Researcher: The target is a toxin from Pseudomonadota, possibly a single domain of it: MSSFKLTVAAEEDLIRIYTEGVIAFGPEQASRYHQMLFQAFGFLADNPRAATVRPELTKDIRIHPTGTHIVLYTVRKQDILILRIRHQHEDWLDHD

The starting binder is a nanobody, numbered sequentially rather than by an antibody scheme: EVQLVESGGGLVQAGGSLRLSCVASGITLKNSLLAWYRQPPGNERDWVATIYRTDPEYADSVKGRFTVSRDNAKNTLYLQMNSLEPEDTATYYCWDDKKDIWGQGTLVTVSS

What does the site look like?

Modeller: The target offers a helical face with Val8, Ala9, Glu12 and Asp13, and strands bearing the hydrophobic Ile61, Ile63, Leu72 and Leu83 alongside Arg84 and Arg86. The nanobody meets the helix with CDR2, and the strands with CDR1, CDR3 and its framework. All structures and binding effects here are model predictions, not experimental findings.

Researcher: Do arginine in place of the binder's Tyr52 and aspartate in place of Glu57, both in CDR2, improve or spoil binding?

Modeller: They are predicted to improve it, and both carry forward. Tyr52 rests on the target's Val8, Ala9 and Glu12, hydrogen bonding to the last. Arg52 forms salt bridges with Glu12 and Asp13 and bonds to Ala9's backbone, though it nears the target's positive Arg84. Glu57 only grazes the target, whereas the shorter Asp57 sits against Thr7 and Val8 and bonds to Val8's backbone. Either substitution could be responsible.

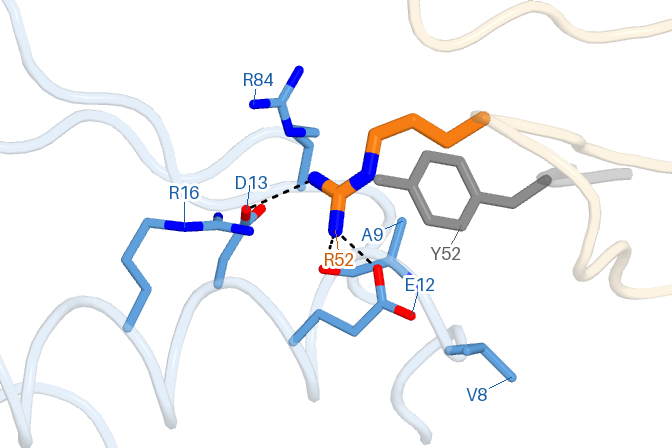
Arginine in place of Tyr52 near Ala9, Glu12 and Asp13, with the old side chain gray, the new one orange and target residues blue. Only one of the repeated predictions is pictured each time, with dashes for its possible hydrogen bonds; the text goes by what most predictions agree on, which may be fewer bonds.

Researcher: With serine in place of Asp57, does the binder attach better?

Modeller: No, it is predicted to attach far less well, with no reliable pose. Serine may be too short to keep aspartate's hydrogen bond to the target's Val8 backbone.

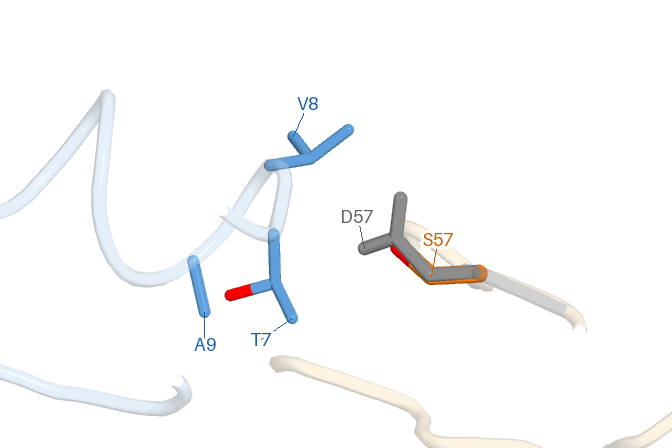
Serine in place of Asp57, overlaid on the earlier pose by the target's Thr7, Val8 and Ala9.

Researcher: Would tyrosine in place of both Ile27, in CDR1, and Asp57 improve on the best design so far?

Modeller: No, the prediction is a major setback, with the binder's placement uncertain. Ile27 has no lasting target contact, so losing Asp57's backbone bond is the likelier cause, though the two are not separated.

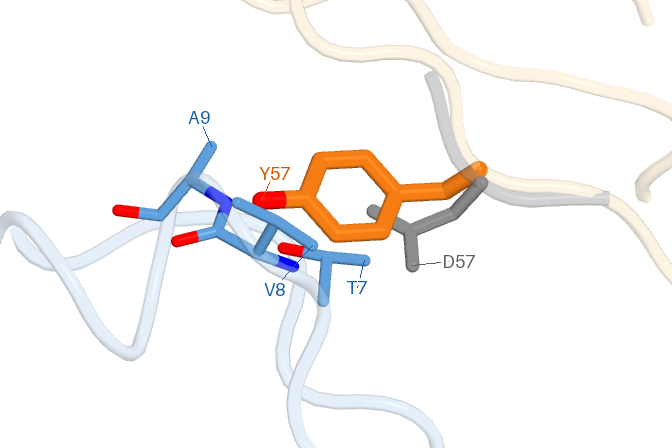
Tyrosine in place of Asp57, overlaid on the earlier pose by the target's Thr7, Val8 and Ala9.

Researcher: Would arginine in place of Lys98, in CDR3, be a step backward?

Modeller: No, the model has it standing still, so lysine stays. Both touch the target's Asp94, and arginine adds a salt bridge. A charge pair on a loop may gain little when water competes for both partners.

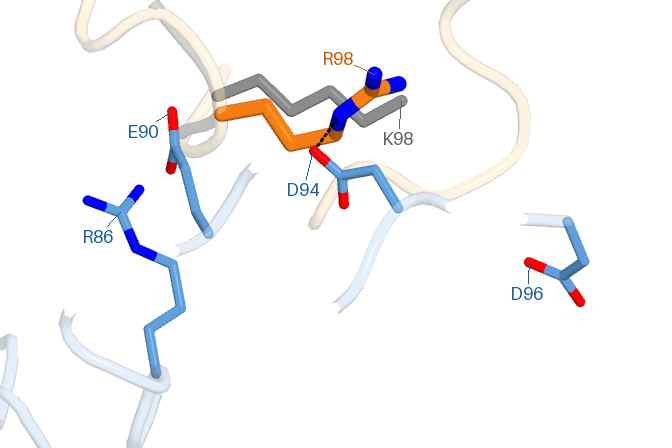
Arginine in place of Lys98 near the target's Arg86, Glu90, Asp94 and Asp96.

Researcher: Is binding worse or better with tyrosine in place of Leu33, in CDR1, and glutamate in place of Asp55, in CDR2?

Modeller: Much worse, by prediction. Tyr33 keeps leucine's contacts with the target's Leu83 and Arg84, adding Ala9 and a bond to Leu83's backbone. Glu55 loses aspartate's contact with Val8 and remains near the like-charged Glu12. The binder's Asp97 also loses its backbone bond to Arg86. Neither substitution can be blamed alone.

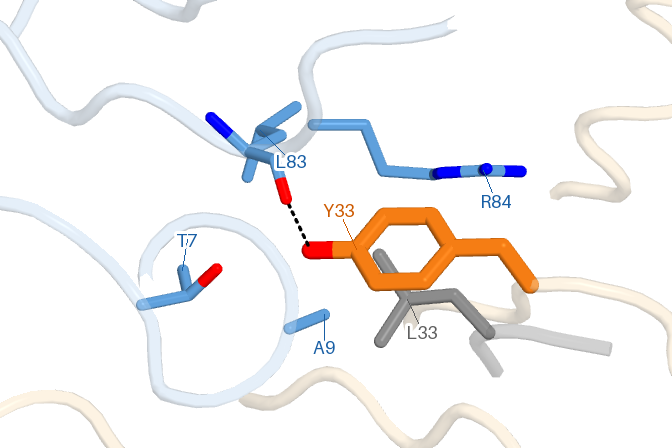
Tyrosine in place of Leu33 near the target's Ala9, Leu83 and Arg84.

Researcher: Does methionine in place of Thr50, in CDR2, make binding tighter?

Modeller: No, it is expected to be far looser, and no convincing pose emerges. Threonine just brushes the target's Thr7 and Leu83, perhaps leaving no room for a longer side chain.

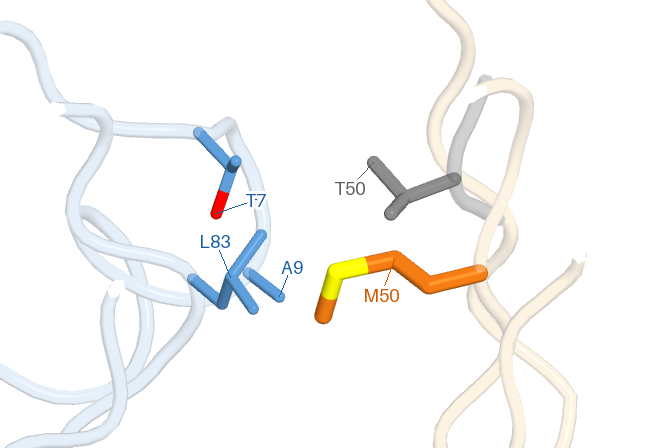
Methionine in place of Thr50 near the target's Thr7, Ala9 and Leu83.

Researcher: Does valine in place of Thr28, in CDR1, help or spoil binding?

Modeller: Neither, in the model, and threonine remains. It touches the target's Asp96, while valine makes no consistent contact, suggesting this spot contributes little.

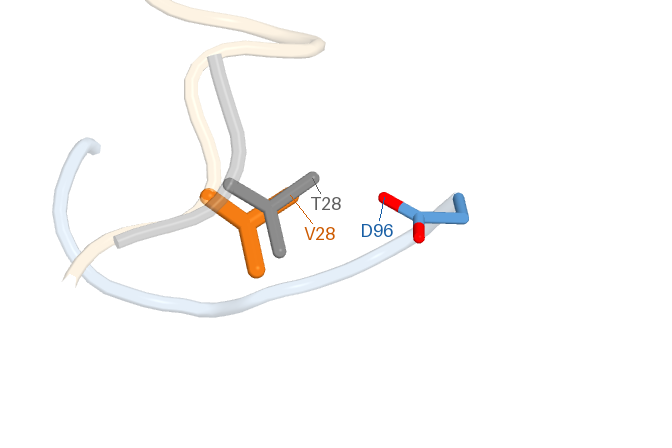
Valine in place of Thr28 near the target's Asp96.

Researcher: With asparagine in place of Asp55, does the binder attach better?

Modeller: No, predicted attachment is about as before, so aspartate stays. Asparagine keeps the contact with the target's Val8 and turns repulsion from Glu12 into a hydrogen bond. However, the binder's Arg52 loses its salt bridge to Glu12, which may cancel the gain.

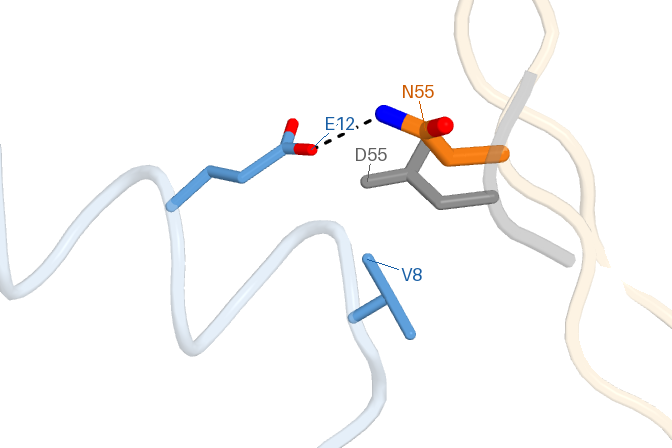
Asparagine in place of Asp55 near the target's Val8 and Glu12.

Researcher: Would valine in place of Asp57, with tyrosine in place of Trp95 in CDR3, be an improvement?

Modeller: No, a large predicted setback, without a trustworthy pose. Valine's side chain cannot hydrogen bond to the target's Val8, and tyrosine offers less surface than tryptophan to Ile61 and Leu72. Either could matter.

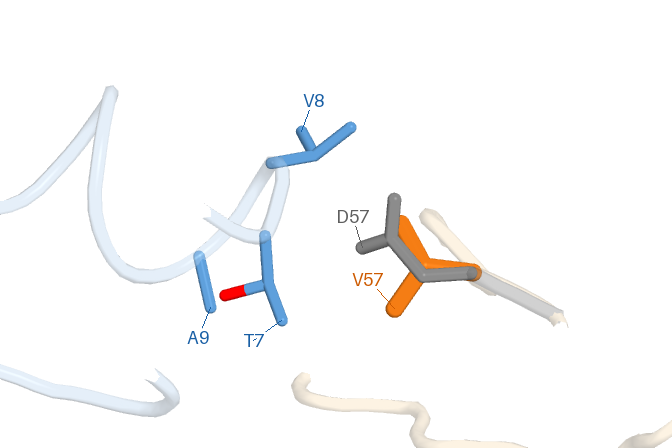
Valine in place of Asp57, overlaid on the earlier pose by the target's Thr7, Val8 and Ala9.

Researcher: Would leucine in place of Arg52, with asparagine in place of Asp55, be a step backward?

Modeller: No, predicted binding holds level, and neither is kept. Leucine gives up arginine's salt bridges and backbone bond but lies against the target's Ala9 and Arg84, while Asn55 again bonds to Glu12. Asparagine alone is also neutral, so packing and relief from repulsion by Arg84 apparently make up for the lost bonds.

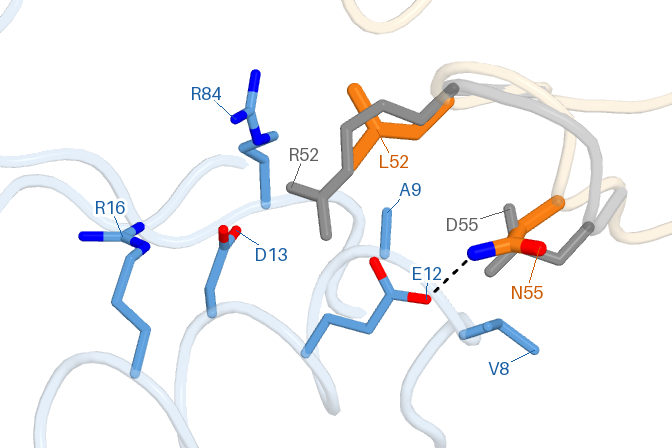
Leucine in place of Arg52 and asparagine in place of Asp55 near the target's Ala9, Glu12 and Arg84.

Researcher: Is binding worse or better with phenylalanine in place of Leu33?

Modeller: Better, the model predicts, and it carries forward. The ring keeps the target's Leu83 and Arg84 and also reaches Ala9, probably filling the space more fully. The binder's Arg52 now leans on Arg84, and its Asp97 trades the backbone bond to Arg86 for packing. The earlier tyrosine variant's loss may therefore reflect its hydroxyl or the accompanying Glu55, rather than ring size.

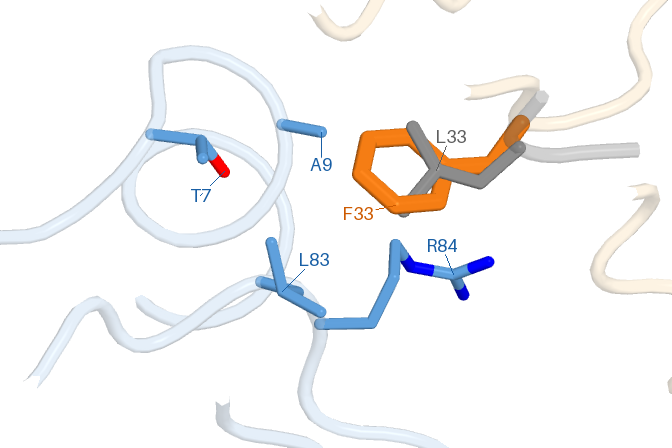
Phenylalanine in place of Leu33 near the target's Ala9, Leu83 and Arg84.

Researcher: Do isoleucine in place of Phe33 and arginine in place of Asp97, in CDR3, tighten binding?

Modeller: No, computed binding is far weaker, with no dependable pose. Asp97 forms salt bridges with the target's Arg84 and Arg86, which would probably repel arginine. Isoleucine also removes the ring, so the blame may be shared.

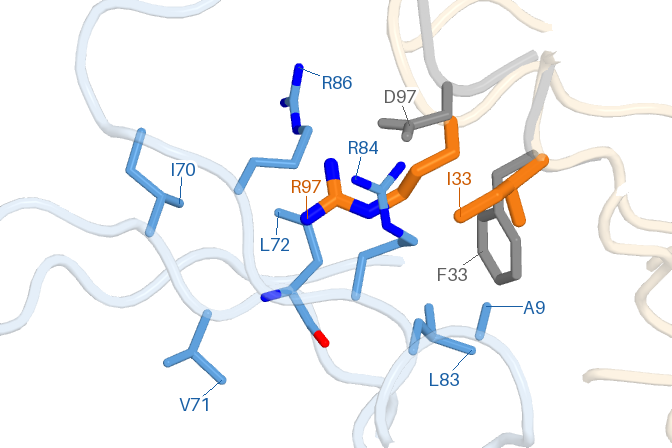
Arginine in place of Asp97 and isoleucine in place of Phe33, overlaid on the earlier pose by the target's Leu83, Arg84 and Arg86.

Researcher: Does methionine in place of Asp100, in CDR3, improve or spoil binding?

Modeller: It is predicted to improve it and joins the best design so far. Aspartate makes no stable contact, whereas methionine settles on the target's Ile63 and Leu72. Covering this hydrophobic patch seems to outweigh two lost salt bridges, from the binder's Arg45 to Asp60 and its Asp97 to Arg86. Asp97 also regains its backbone bond to Arg86.

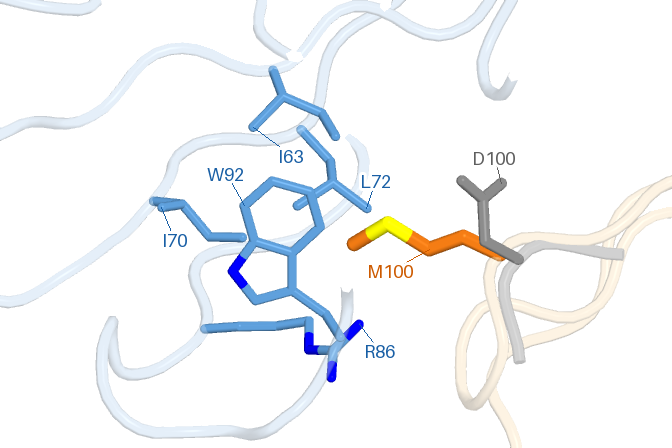
Methionine in place of Asp100 near the target's Ile63, Ile70 and Leu72.

Researcher: With tyrosine in place of Thr50 and proline in place of Asp57, does the binder attach better?

Modeller: No, far less well in the model, which cannot place it with confidence. Tyrosine may crowd the target's Thr7 and Leu83, and proline cannot supply aspartate's bond to Val8. Their effects are not separable.

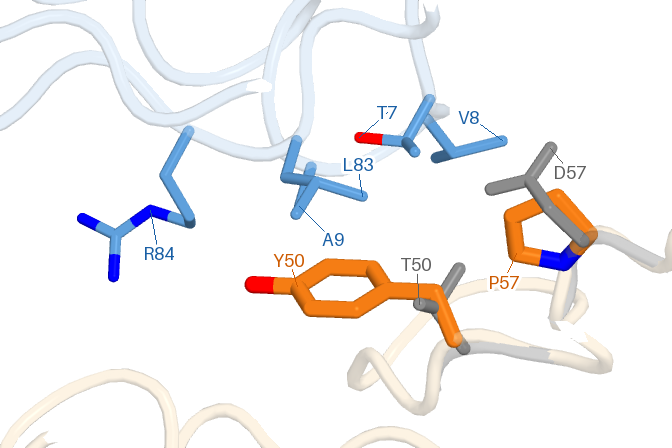
Tyrosine in place of Thr50 and proline in place of Asp57, overlaid on the earlier pose by the target's Thr7, Val8 and Leu83.

Researcher: Would asparagine in place of Arg52 be an improvement?

Modeller: No, a predicted setback. It touches the target's Ala9 and hydrogen bonds to Glu12, but loses both salt bridges and, unlike leucine, misses Arg84, so it may offer too little compensation. The binder's Glu44 and Trp47 also lose contacts with Arg49 and Arg76, respectively.

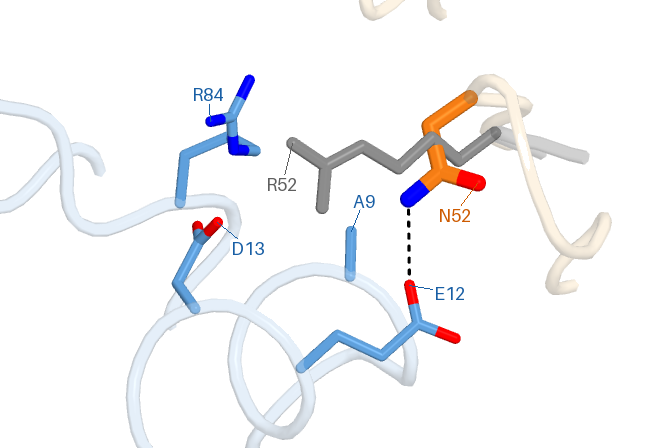
Asparagine in place of Arg52 near the target's Ala9, Glu12, Asp13 and Arg84.

Researcher: Would tryptophan in place of Asp97 be a step backward?

Modeller: Yes, predicted binding worsens sharply and the pose becomes uncertain. Aspartate pairs with the target's Arg84 and makes a backbone bond to Arg86. Tryptophan removes the charge and may be too bulky.

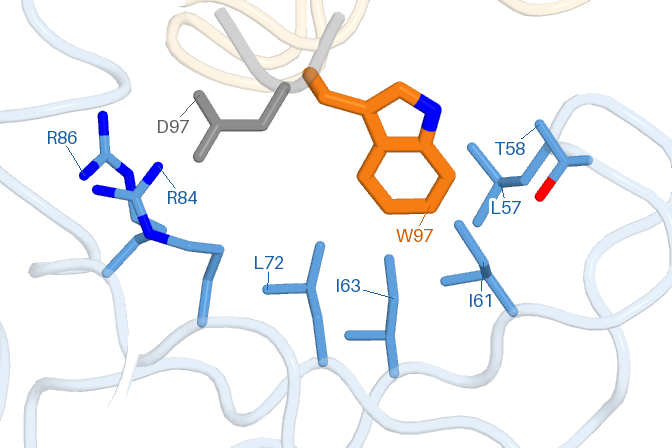
Tryptophan in place of Asp97 near the target's Leu72, Arg84 and Arg86.

Researcher: Is binding worse or better with valine in place of Asp97?

Modeller: Far worse by prediction, again with no settled pose. Valine is small, so losing the negative charge beside the target's Arg84 explains both results better than bulk does.

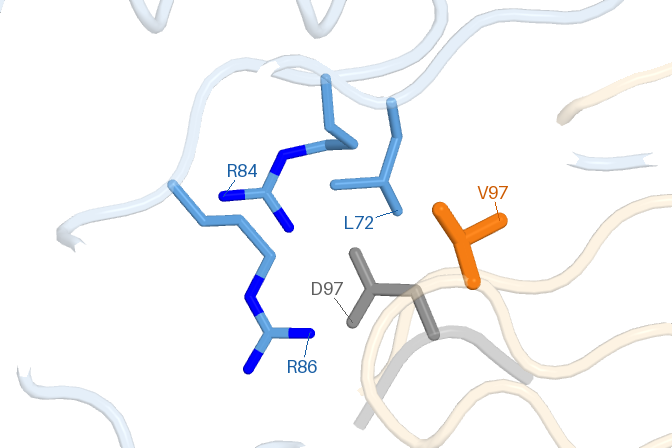
Valine in place of Asp97, overlaid on the earlier pose by the target's Leu72, Arg84 and Arg86.

Researcher: Which candidate is best overall?

Modeller: The one with Phe33, Arg52, Asp57 and Met100, predicted to bind far better than the start, with a confidently modelled interface: EVQLVESGGGLVQAGGSLRLSCVASGITLKNSFLAWYRQPPGNERDWVATIRRTDPDYADSVKGRFTVSRDNAKNTLYLQMNSLEPEDTATYYCWDDKKMIWGQGTLVTVSS

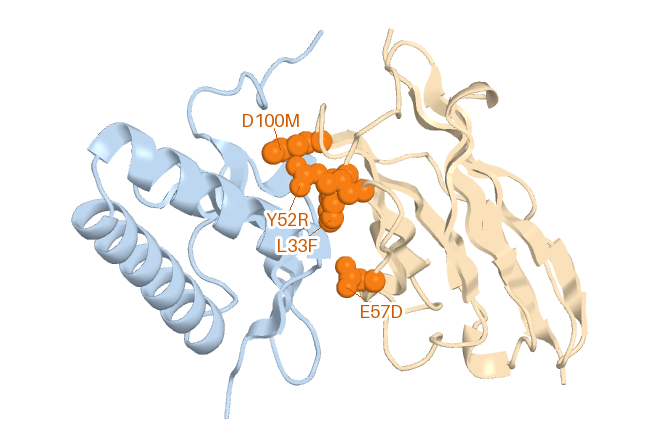
The final complex, with the target pale blue, the binder pale orange and the side chains that differ from the start as orange spheres.

Researcher: What does this target want from a binder?

Modeller: The predictions favor hydrophobic cover for its strands: the binder's Phe33 on Leu83, Met100 on Ile63 and Leu72, and Trp95 on Ile61 and Leu72, supported by framework Tyr37, Trp47 and Trp102. They favor aspartate at binder position 57, bonding to the target's Val8 backbone, and at 97, facing Arg84. Position 52 suits arginine reaching Glu12 and Asp13, though leucine holds level alongside Asn55. They argue against replacing Asp57 or Asp97, enlarging Thr50, or putting asparagine at 52, and show little to gain from the substitutions tried at 28, 55 and 98.